# Reshaping a nanobody against a MoaD/ThiS family protein

The surface this nanobody covers combines an exposed strand edge with a neighbouring helix, where nonpolar side chains lie among charged ones. It belongs to a MoaD/ThiS family protein from Dehalococcoidia. All structures and binding effects described here are computed predictions rather than laboratory measurements.

Target sequence: MKAVNNSISGVEEAVAKYTVEMFGLTSVVSGKRKAEMELGENVKLTDIVHGLKKVAPSLAGEVIHRDTDYLMEGFAFNINGRFYSDDRNLVLKESDRIILLAMATIG

Starting nanobody: DVQLVESGGGLVQPGGSLRLSCAASGRTSSIVATGWFRQAPGKAREFVVAISLSGRIYDAVSLEGRFTISRDNAKNTVYLQINSLRPEDTAVYYCASSRVFLIGETPRPETYDYWGQGTLVTVSS

The predicted pose of the binder on its target:
Amino acid sequence: MKAVNNSISGVEEAVAKYTVEMFGLTSVVSGKRKAEMELGENVKLTDIVHGLKKVAPSLAGEVIHRDTDYLMEGFAFNINGRFYSDDRNLVLKESDRIILLAMATIG
Amino acid sequence: DVQLVESGGGLVQPGGSLRLSCAASGRTSSIVATGWFRQAPGKAREFVVAISLSGRIYDAVSLEGRFTISRDNAKNTVYLQINSLRPEDTAVYYCASSRVFLIGETPRPETYDYWGQGTLVTVSS
């Protein structure tokens, strides 16, 4: 792809690739094991959810709320081994391993 | 919060060329992809070509390389060069942009967040 060797516009590090892995129920609902997307700077969980609704529309109403960029109750992200459901301050990096999972809950 | 304005449409003879422009303004820092769609009379809006901020380009297979997209980041402007125009290229051309670029998937209108008003290209013999 275009190397930024002589680029004058300062687009380096403005865009990165993010991969969301899905297993179990989330993979069944989406029909996918991975969702790949390019996102801009200061990527939050809501940006990932926004992209997921576009990659896998079947997640809306089942795993992700139709009207918001938040997960429905019973689902969470596992990022680098830690679980997150609606952390609004977490900023993601291209190197992060992001997994979308159903959690066992007692409702 | 993002506005897209297309320009450069008009009447052209078959075999001619046009260059369309899409100027973006407003909160453009969140845009990672810009593309062109078109809608001929009586038809659904269809994908033409898109470019991501990283320089990835996706184009519709059926267009045979006649449509070339480029980006001027300093002007927040994306261009569509249309060559070897044919009567079936007659359509309203829409610029669209998105906060996410889907990798490995053909762009669809419903995956774009912001839309311009369109610019008409008419190709007549």

Numbering runs sequentially along each chain, not by an antibody scheme. The binder's CDR2 loop meets target Glu38, while CDR3 follows the strand at target residues 36–39 and reaches the helix around target Lys54. Each mutant is built from, and compared with, the working design, the best so far. Swapped residues always belong to the binder.

## 1. p.Leu102Pro/p.Glu105Val

In CDR3, Leu102 packs against target Lys54 and Val55, and Glu105 forms a salt bridge with target Lys32. Under these swaps, predicted binding is better, and both carry forward. Pro102 keeps only the Val55 contact, while Val105 grazes Lys32 and Val55. The salt bridge appears dispensable, but the contacts do not explain the gain.

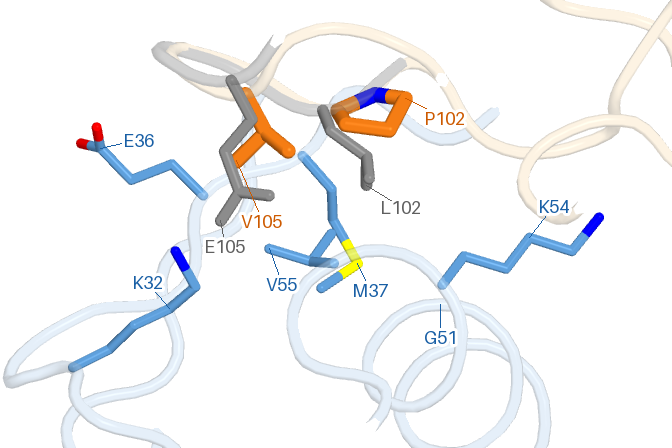
p.Leu102Pro/p.Glu105Val near target Lys32, Lys54 and Val55, with old side chains gray, new ones orange and target residues blue. These views use one predicted model apiece and draw its polar contacts as dashes; only those that persist from model to model count as bonds in the text.

## 2. p.Ser54Arg/p.Arg99Ser/p.Phe101Leu

Ser54 hydrogen-bonds to target Glu38, and Phe101 packs against it and pairs with its backbone. Arg99 engages target Asp47 and His50. For this variant, predicted affinity declines. Leu101 keeps its contacts, but Ser99 barely reaches the target and Arg54 turns to the backbone of target Glu12 and Val15. The pose shifts, and binder Ser52 and Arg56 also release Glu38, a likely cost.

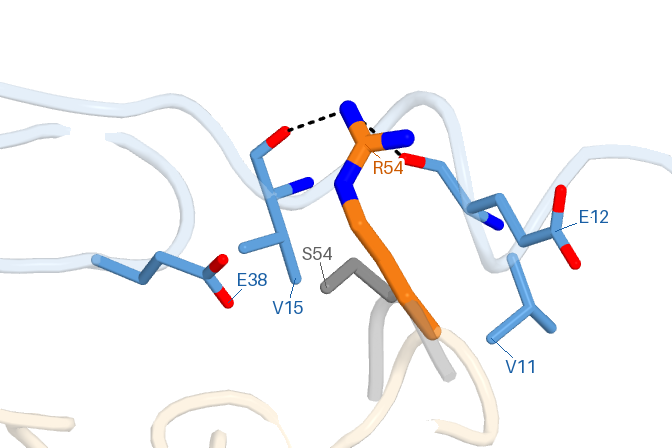
p.Ser54Arg with target Val11, Glu12, Val15 and Glu38.

## 3. p.Val100Thr/p.Pro102Ile

Val100 nestles among target Met37, Leu39, Gly51 and Lys54, while Pro102 rests on target Val55. For this pair, predicted binding is far lower. Ile102 adds a Lys54 contact, and Thr100 loses Gly51. Threonine resembles valine in shape, but its hydroxyl may suit this largely nonpolar site poorly.

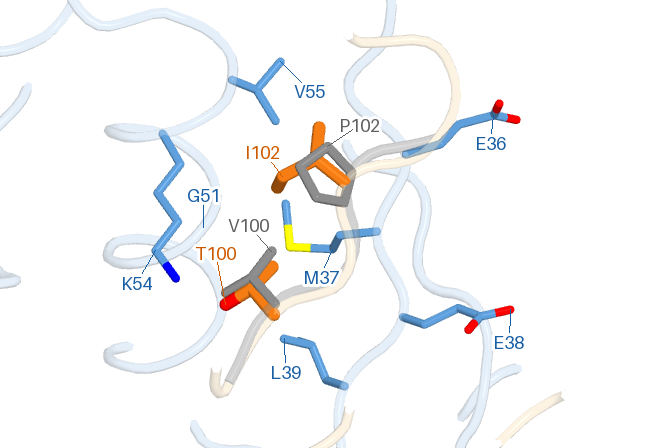
p.Val100Thr/p.Pro102Ile with target Met37, Leu39, Gly51, Lys54 and Val55.

## 4. p.Ser98Tyr/p.Ile103Tyr

Ser98 grazes target Lys54. Ile103 packs against target Lys17 and residues 36–38, and hydrogen-bonds backbone to backbone with Glu36. With two tyrosines, the interface is expected to become much weaker. No reliable pose emerges, so crowding by the rings is only a guess.

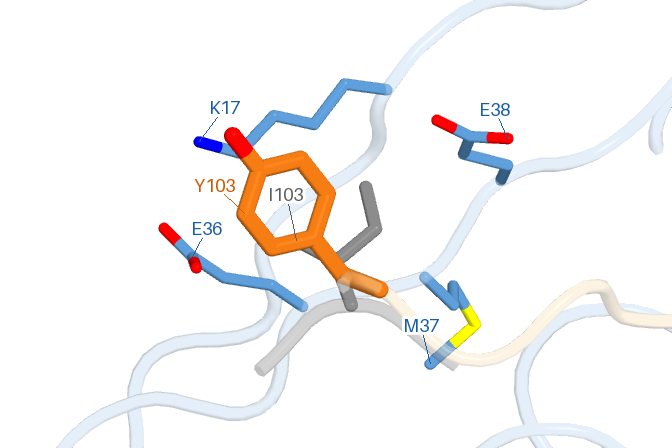
p.Ile103Tyr with target Lys17, Glu36, Met37 and Glu38.

## 5. p.Phe101Pro/p.Pro102Met

Phe101 pairs with the backbone of target Glu38, and Pro102 touches target Val55. Under these swaps, predicted binding is much worse, and the binder's placement is uncertain. Proline lacks a backbone NH, so at 101 it could disrupt pairing with the strand.

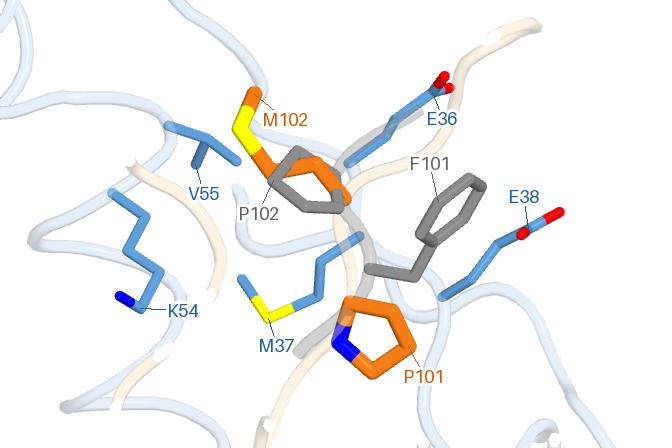
p.Phe101Pro/p.Pro102Met with target Met37, Glu38 and Val55.

## 6. p.Pro102Leu/p.Asp113Ser

Pro102 rests on target Val55, while Asp113 hydrogen-bonds to target His50 and forms a salt bridge with target Lys54. For this variant, predicted affinity improves, and it becomes the working design. The restored Leu102 covers both Lys54 and Val55, whereas Ser113 makes no lasting contact. Leucine's wider packing may outweigh the lost polar bonds, though neither swap is tested alone.

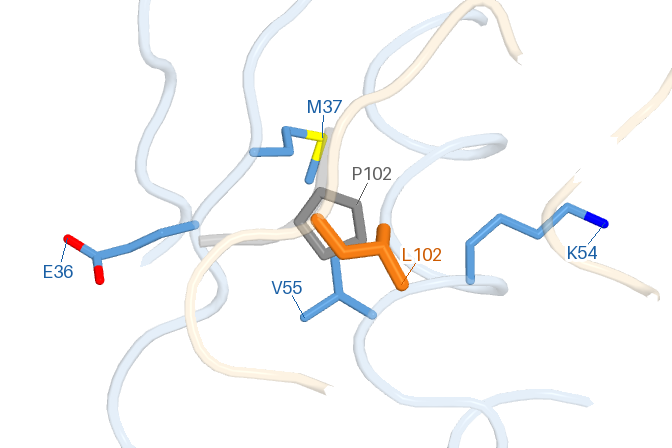
p.Pro102Leu with target Met37, Lys54 and Val55.

## 7. p.Phe101Arg/p.Leu102Pro

Phe101 lies along target Glu38, and Leu102 covers target Lys54 and Val55. For this pair, predicted binding is far lower, with no dependable pose. Proline at 102 was tolerated earlier, which casts suspicion on Arg101 or the combination.

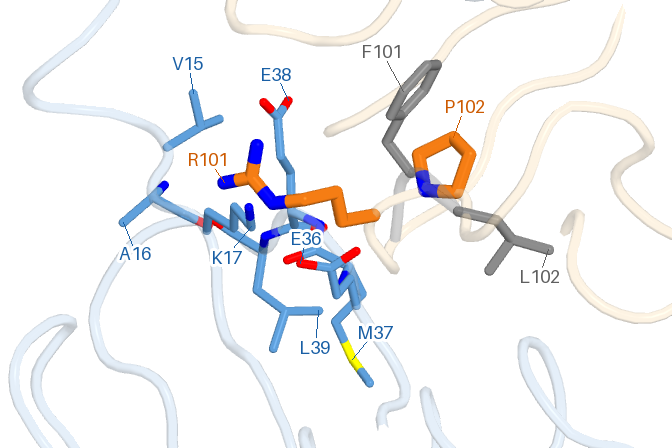
p.Phe101Arg/p.Leu102Pro laid onto the earlier pose, near target Lys17, Met37 and Glu38.

## 8. p.Arg99His/p.Thr111Glu

Arg99 forms a salt bridge with target Asp47, and both hydrogen-bonds to and packs against target His50. Thr111 leans on target Lys54. Under these swaps, the modelled interface becomes much weaker. His99 merely brushes target Glu38 and Leu39, while Glu111 packs on Lys54 without forming a salt bridge. Losing arginine's reach toward the helix may contribute.

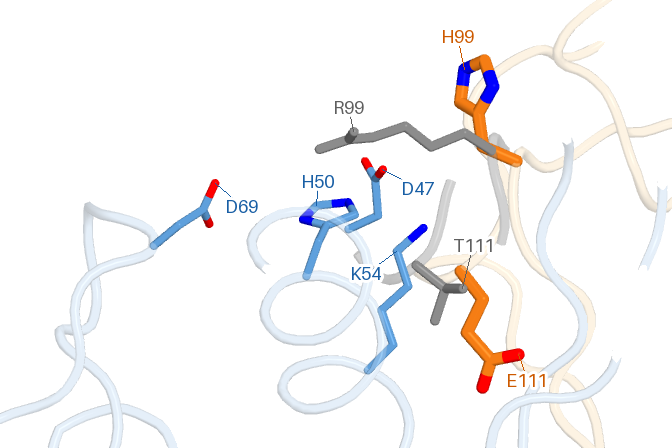
p.Arg99His/p.Thr111Glu with target Asp47, His50 and Lys54.

## 9. p.Ser54Thr/p.Arg56Gln/p.Ile57Val

In CDR2, Ser54 and Arg56 hold target Glu38 by a hydrogen bond and a salt bridge, while Ile57 skims target Ala3 and Val4. Under these swaps, predicted binding is much worse, and no trustworthy pose results. The changes look mild, but neutral glutamine cannot replace arginine's charge pairing.

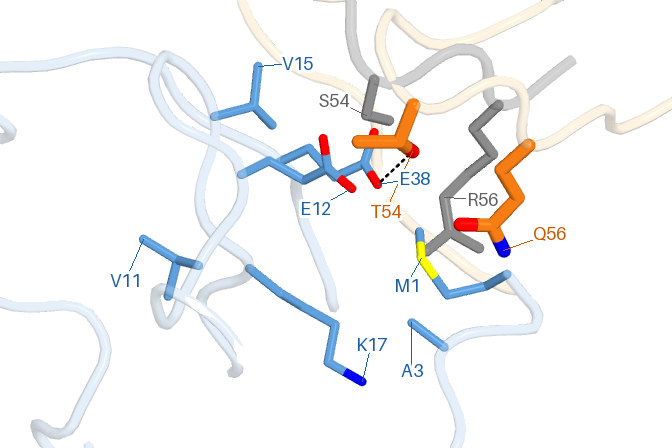
p.Ser54Thr/p.Arg56Gln with target Val15, Lys17 and Glu38.

## 10. p.Ser54Lys/p.Arg56Asn

Ser54 and Arg56 both bond to target Glu38. For this variant, which moves the positive charge to position 54, predicted affinity declines sharply. The pose is unresolved, but the result suggests that Glu38 needs precisely placed partners rather than just a nearby charge.

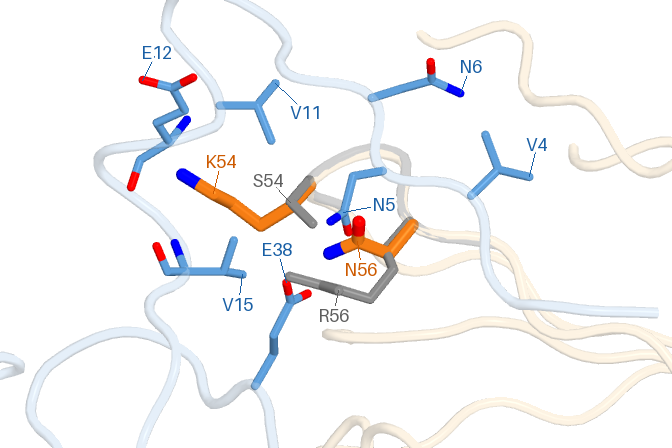
p.Ser54Lys/p.Arg56Asn laid onto the earlier pose, near target Glu12, Val15 and Glu38.

## 11. p.Ser52Thr/p.Phe101Ser

Ser52 hydrogen-bonds to target Glu38, the residue Phe101 packs against. For this pair, predicted binding is far lower, with no convincing placement. An added methyl at 52 might crowd the site, or removing the ring at 101 might leave it too open.

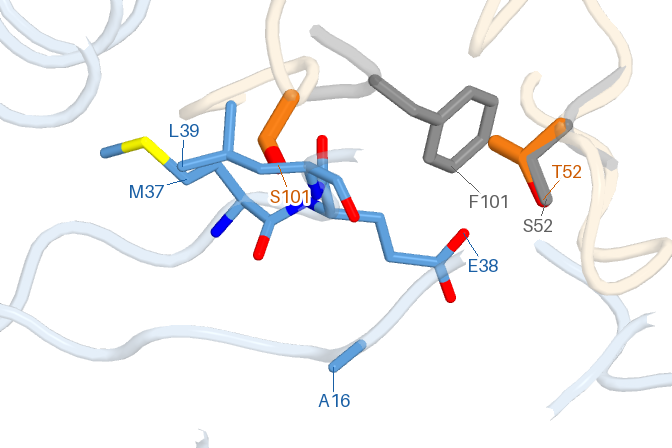
p.Ser52Thr/p.Phe101Ser laid onto the earlier pose, near target Met37, Glu38 and Leu39.

## 12. p.Arg56Lys/p.Val100Ile

Arg56 pairs with the charge of target Glu38, and Val100 packs against target Met37, Leu39 and Lys54. Under these swaps, the interface is expected to become much weaker. Lys56 keeps the salt bridge, Ile100 trades Lys54 for target Gly51, and the pose shifts. One extra carbon may be too much for the space at 100.

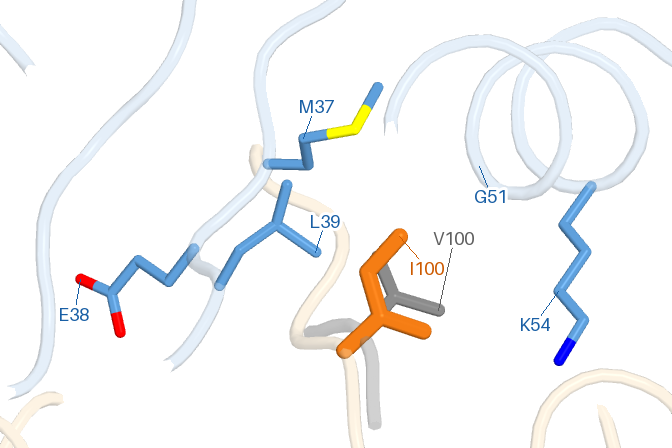
p.Val100Ile with target Met37, Leu39, Gly51 and Lys54.

## 13. p.Ser98Asp/p.Thr111Asp/p.Ser113Asp

Ser98 and Ser113 have no stable target contact, and Thr111 packs against target Lys54. Under these swaps, predicted binding is better, and all three enter the working design. Asp98 forms a salt bridge with Lys54, Asp111 packs against it and adds a backbone hydrogen bond, and Asp113 grazes it. Surrounding the positive lysine with acids plausibly helps, though no single swap can claim the credit.

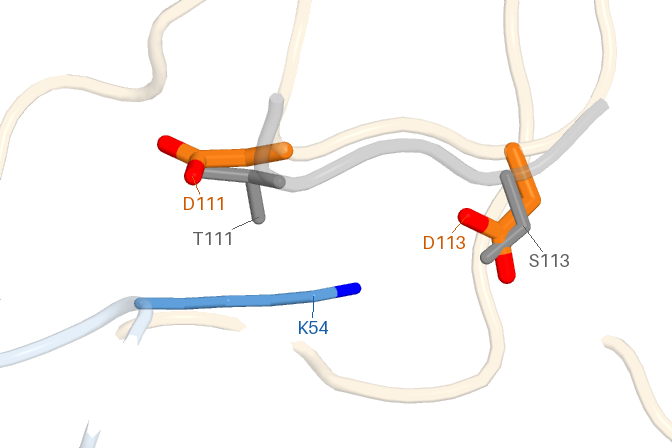
p.Thr111Asp/p.Ser113Asp with target Lys54.

## 14. p.Ser54Met/p.Asp98Ser/p.Phe101Ile

Ser54 and Phe101 contact target Glu38, and Asp98 pairs with target Lys54. For this variant, predicted affinity falls steeply, and the pose is uncertain. Methionine lacks serine's hydroxyl and Ser98 has no charge, so both sites probably lose a polar partner.

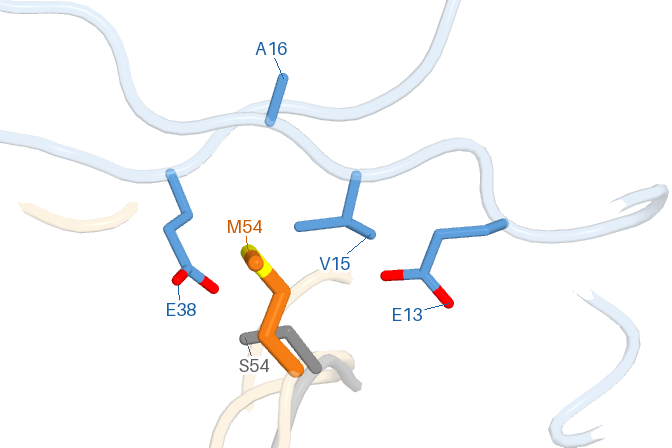
p.Ser54Met laid onto the earlier pose, near target Glu13, Val15 and Glu38.

## 15. p.Ile103Pro/p.Asp111Tyr

Ile103 packs against target Lys17, Glu36 and Met37 and bonds to the Glu36 backbone, while Asp111 holds target Lys54. For this pair, predicted binding is far lower. Tyr111 keeps the Lys54 contacts without the charge, but Pro103 loses Lys17 and the backbone bond. Proline's missing NH probably breaks the strand pairing.

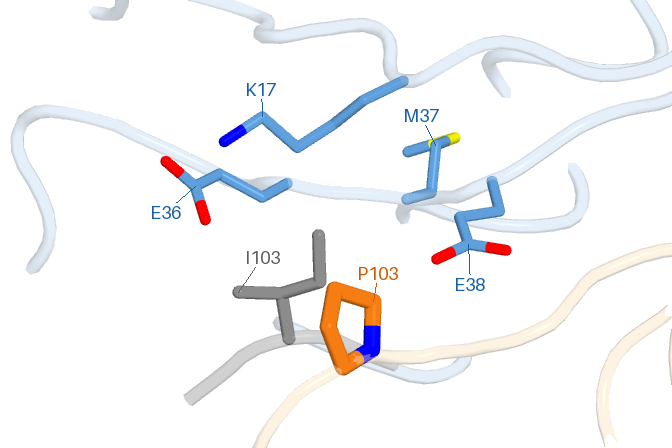
p.Ile103Pro with target Lys17, Glu36 and Met37.

## 16. p.Phe101Arg/p.Asp111Thr

Phe101 lies against target Glu38, and Asp111 against target Lys54. Under these swaps, the modelled interface becomes much weaker. Arg101 keeps the backbone bond and packing and even adds a salt bridge to Glu38, while Thr111 retains only its backbone bond to Lys54. Lost charge and packing at 111 may matter, and an added salt bridge guarantees no gain.

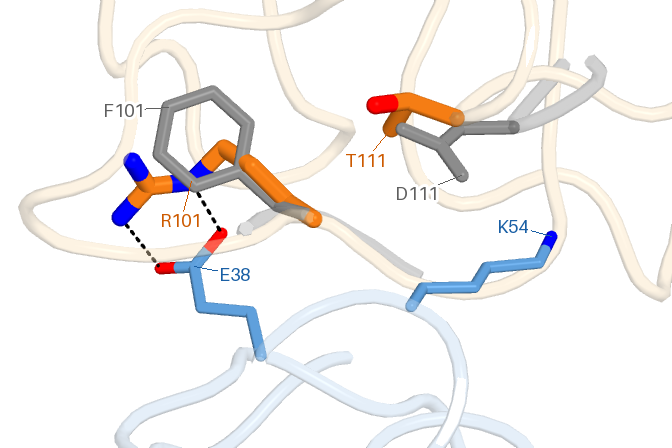
p.Phe101Arg/p.Asp111Thr with target Glu38 and Lys54.

## 17. p.Phe101Tyr/p.Arg108Val

Phe101 contacts target Glu38, and Arg108 packs against target Pro57. Under these swaps, predicted binding is much worse. Tyr101 preserves phenylalanine's contacts, while the shorter Val108 loses touch with the target. That loss may contribute, but the contacts hardly explain so large a drop.

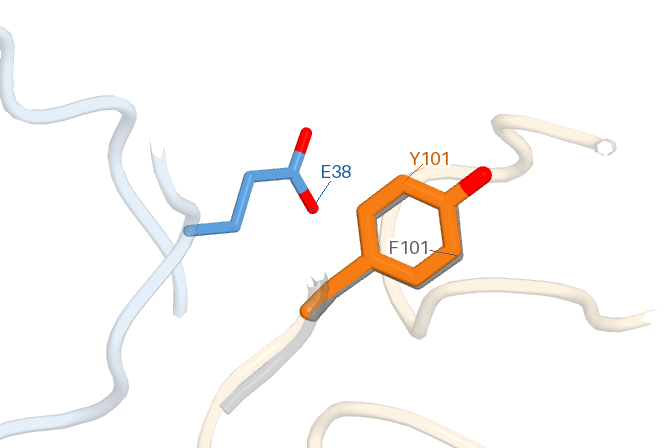
p.Phe101Tyr with target Glu38.

## 18. p.Arg56Lys/p.Phe101Arg

Arg56 sits near the like charge of target Lys17 and forms a salt bridge with target Glu38, which both it and Phe101 pack against. For this variant, predicted affinity declines sharply. The pose shifts, Lys56 makes no lasting contact, and Arg101 keeps only the backbone bond. Binder Ser52 and Ser54 also release Glu38, suggesting that these contacts depend on one another.

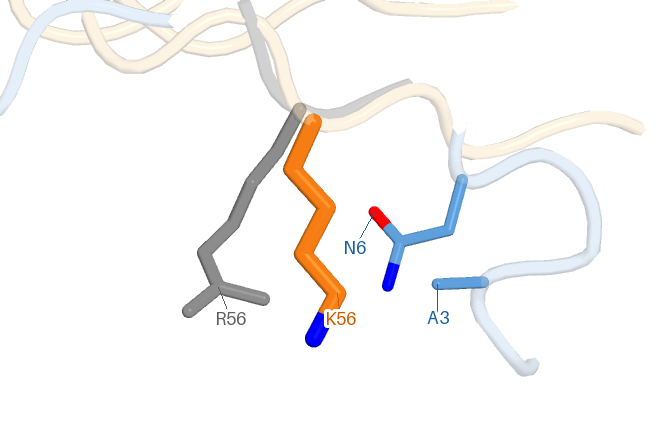
p.Arg56Lys near target Ala3 and Asn6, with the old binder laid onto the new pose.

## 19. p.Arg99Leu/p.Val100Leu

Arg99 now only brushes the target, including Asp47 and His50, while Val100 packs against target Met37, Leu39 and Gly51. For this pair, predicted binding is far lower. Leu99 no longer reaches the helix, and Leu100 exchanges Met37 and Gly51 for target Lys54. Binder Phe101 also stops packing on target Glu38, so the larger leucine at 100 may displace the loop.

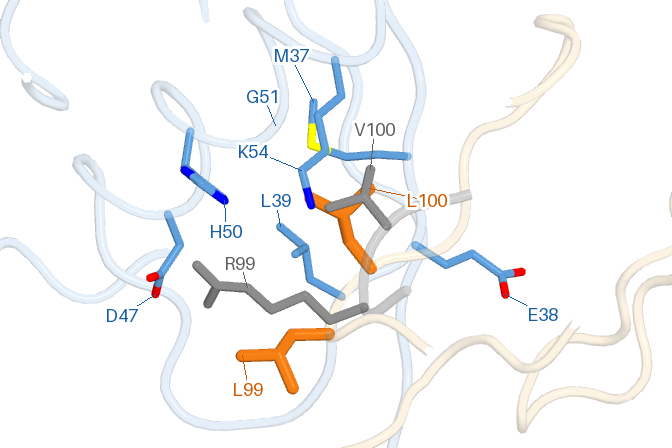
p.Arg99Leu/p.Val100Leu with target Met37, Leu39, His50, Gly51 and Lys54.

## What this target wants

The best design is mutant 13, which differs from the start by p.Ser98Asp/p.Glu105Val/p.Thr111Asp. It is predicted to bind far better than the starting nanobody, through a confidently modelled interface.

Final nanobody: DVQLVESGGGLVQPGGSLRLSCAASGRTSSIVATGWFRQAPGKAREFVVAISLSGRIYDAVSLEGRFTISRDNAKNTVYLQINSLRPEDTAVYYCASDRVFLIGVTPRPEDYDYWGQGTLVTVSS

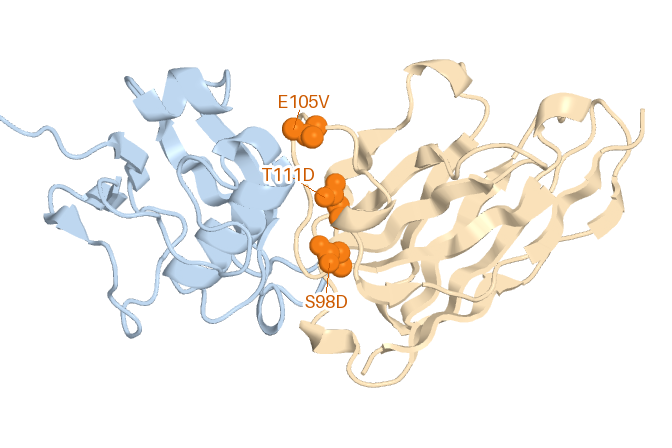
The final complex, target pale blue and binder pale orange, with side chains that differ from the start as orange spheres.

The predictions favor holding target Glu38 with small hydroxyl side chains at binder positions 52 and 54 and arginine at 56. Binder Phe101 and Ile103 pair backbone to backbone with target Glu38 and Glu36, and a compact, nonpolar valine at 100 fits against target Met37, Leu39 and Gly51.

On the helix, they favor aspartates at binder positions 98 and 111 around target Lys54, with binder Leu102 packing alongside. Binder Val105 rests on target Val55, and binder Arg108 on target Pro57.

They argue against proline at binder positions 101 or 103, a larger or polar residue at 100, and disturbing the cluster around target Glu38. Every mutant replacing binder Phe101 or Arg99 also fares worse. Because swaps always come in combination, these preferences are inferences rather than isolated effects.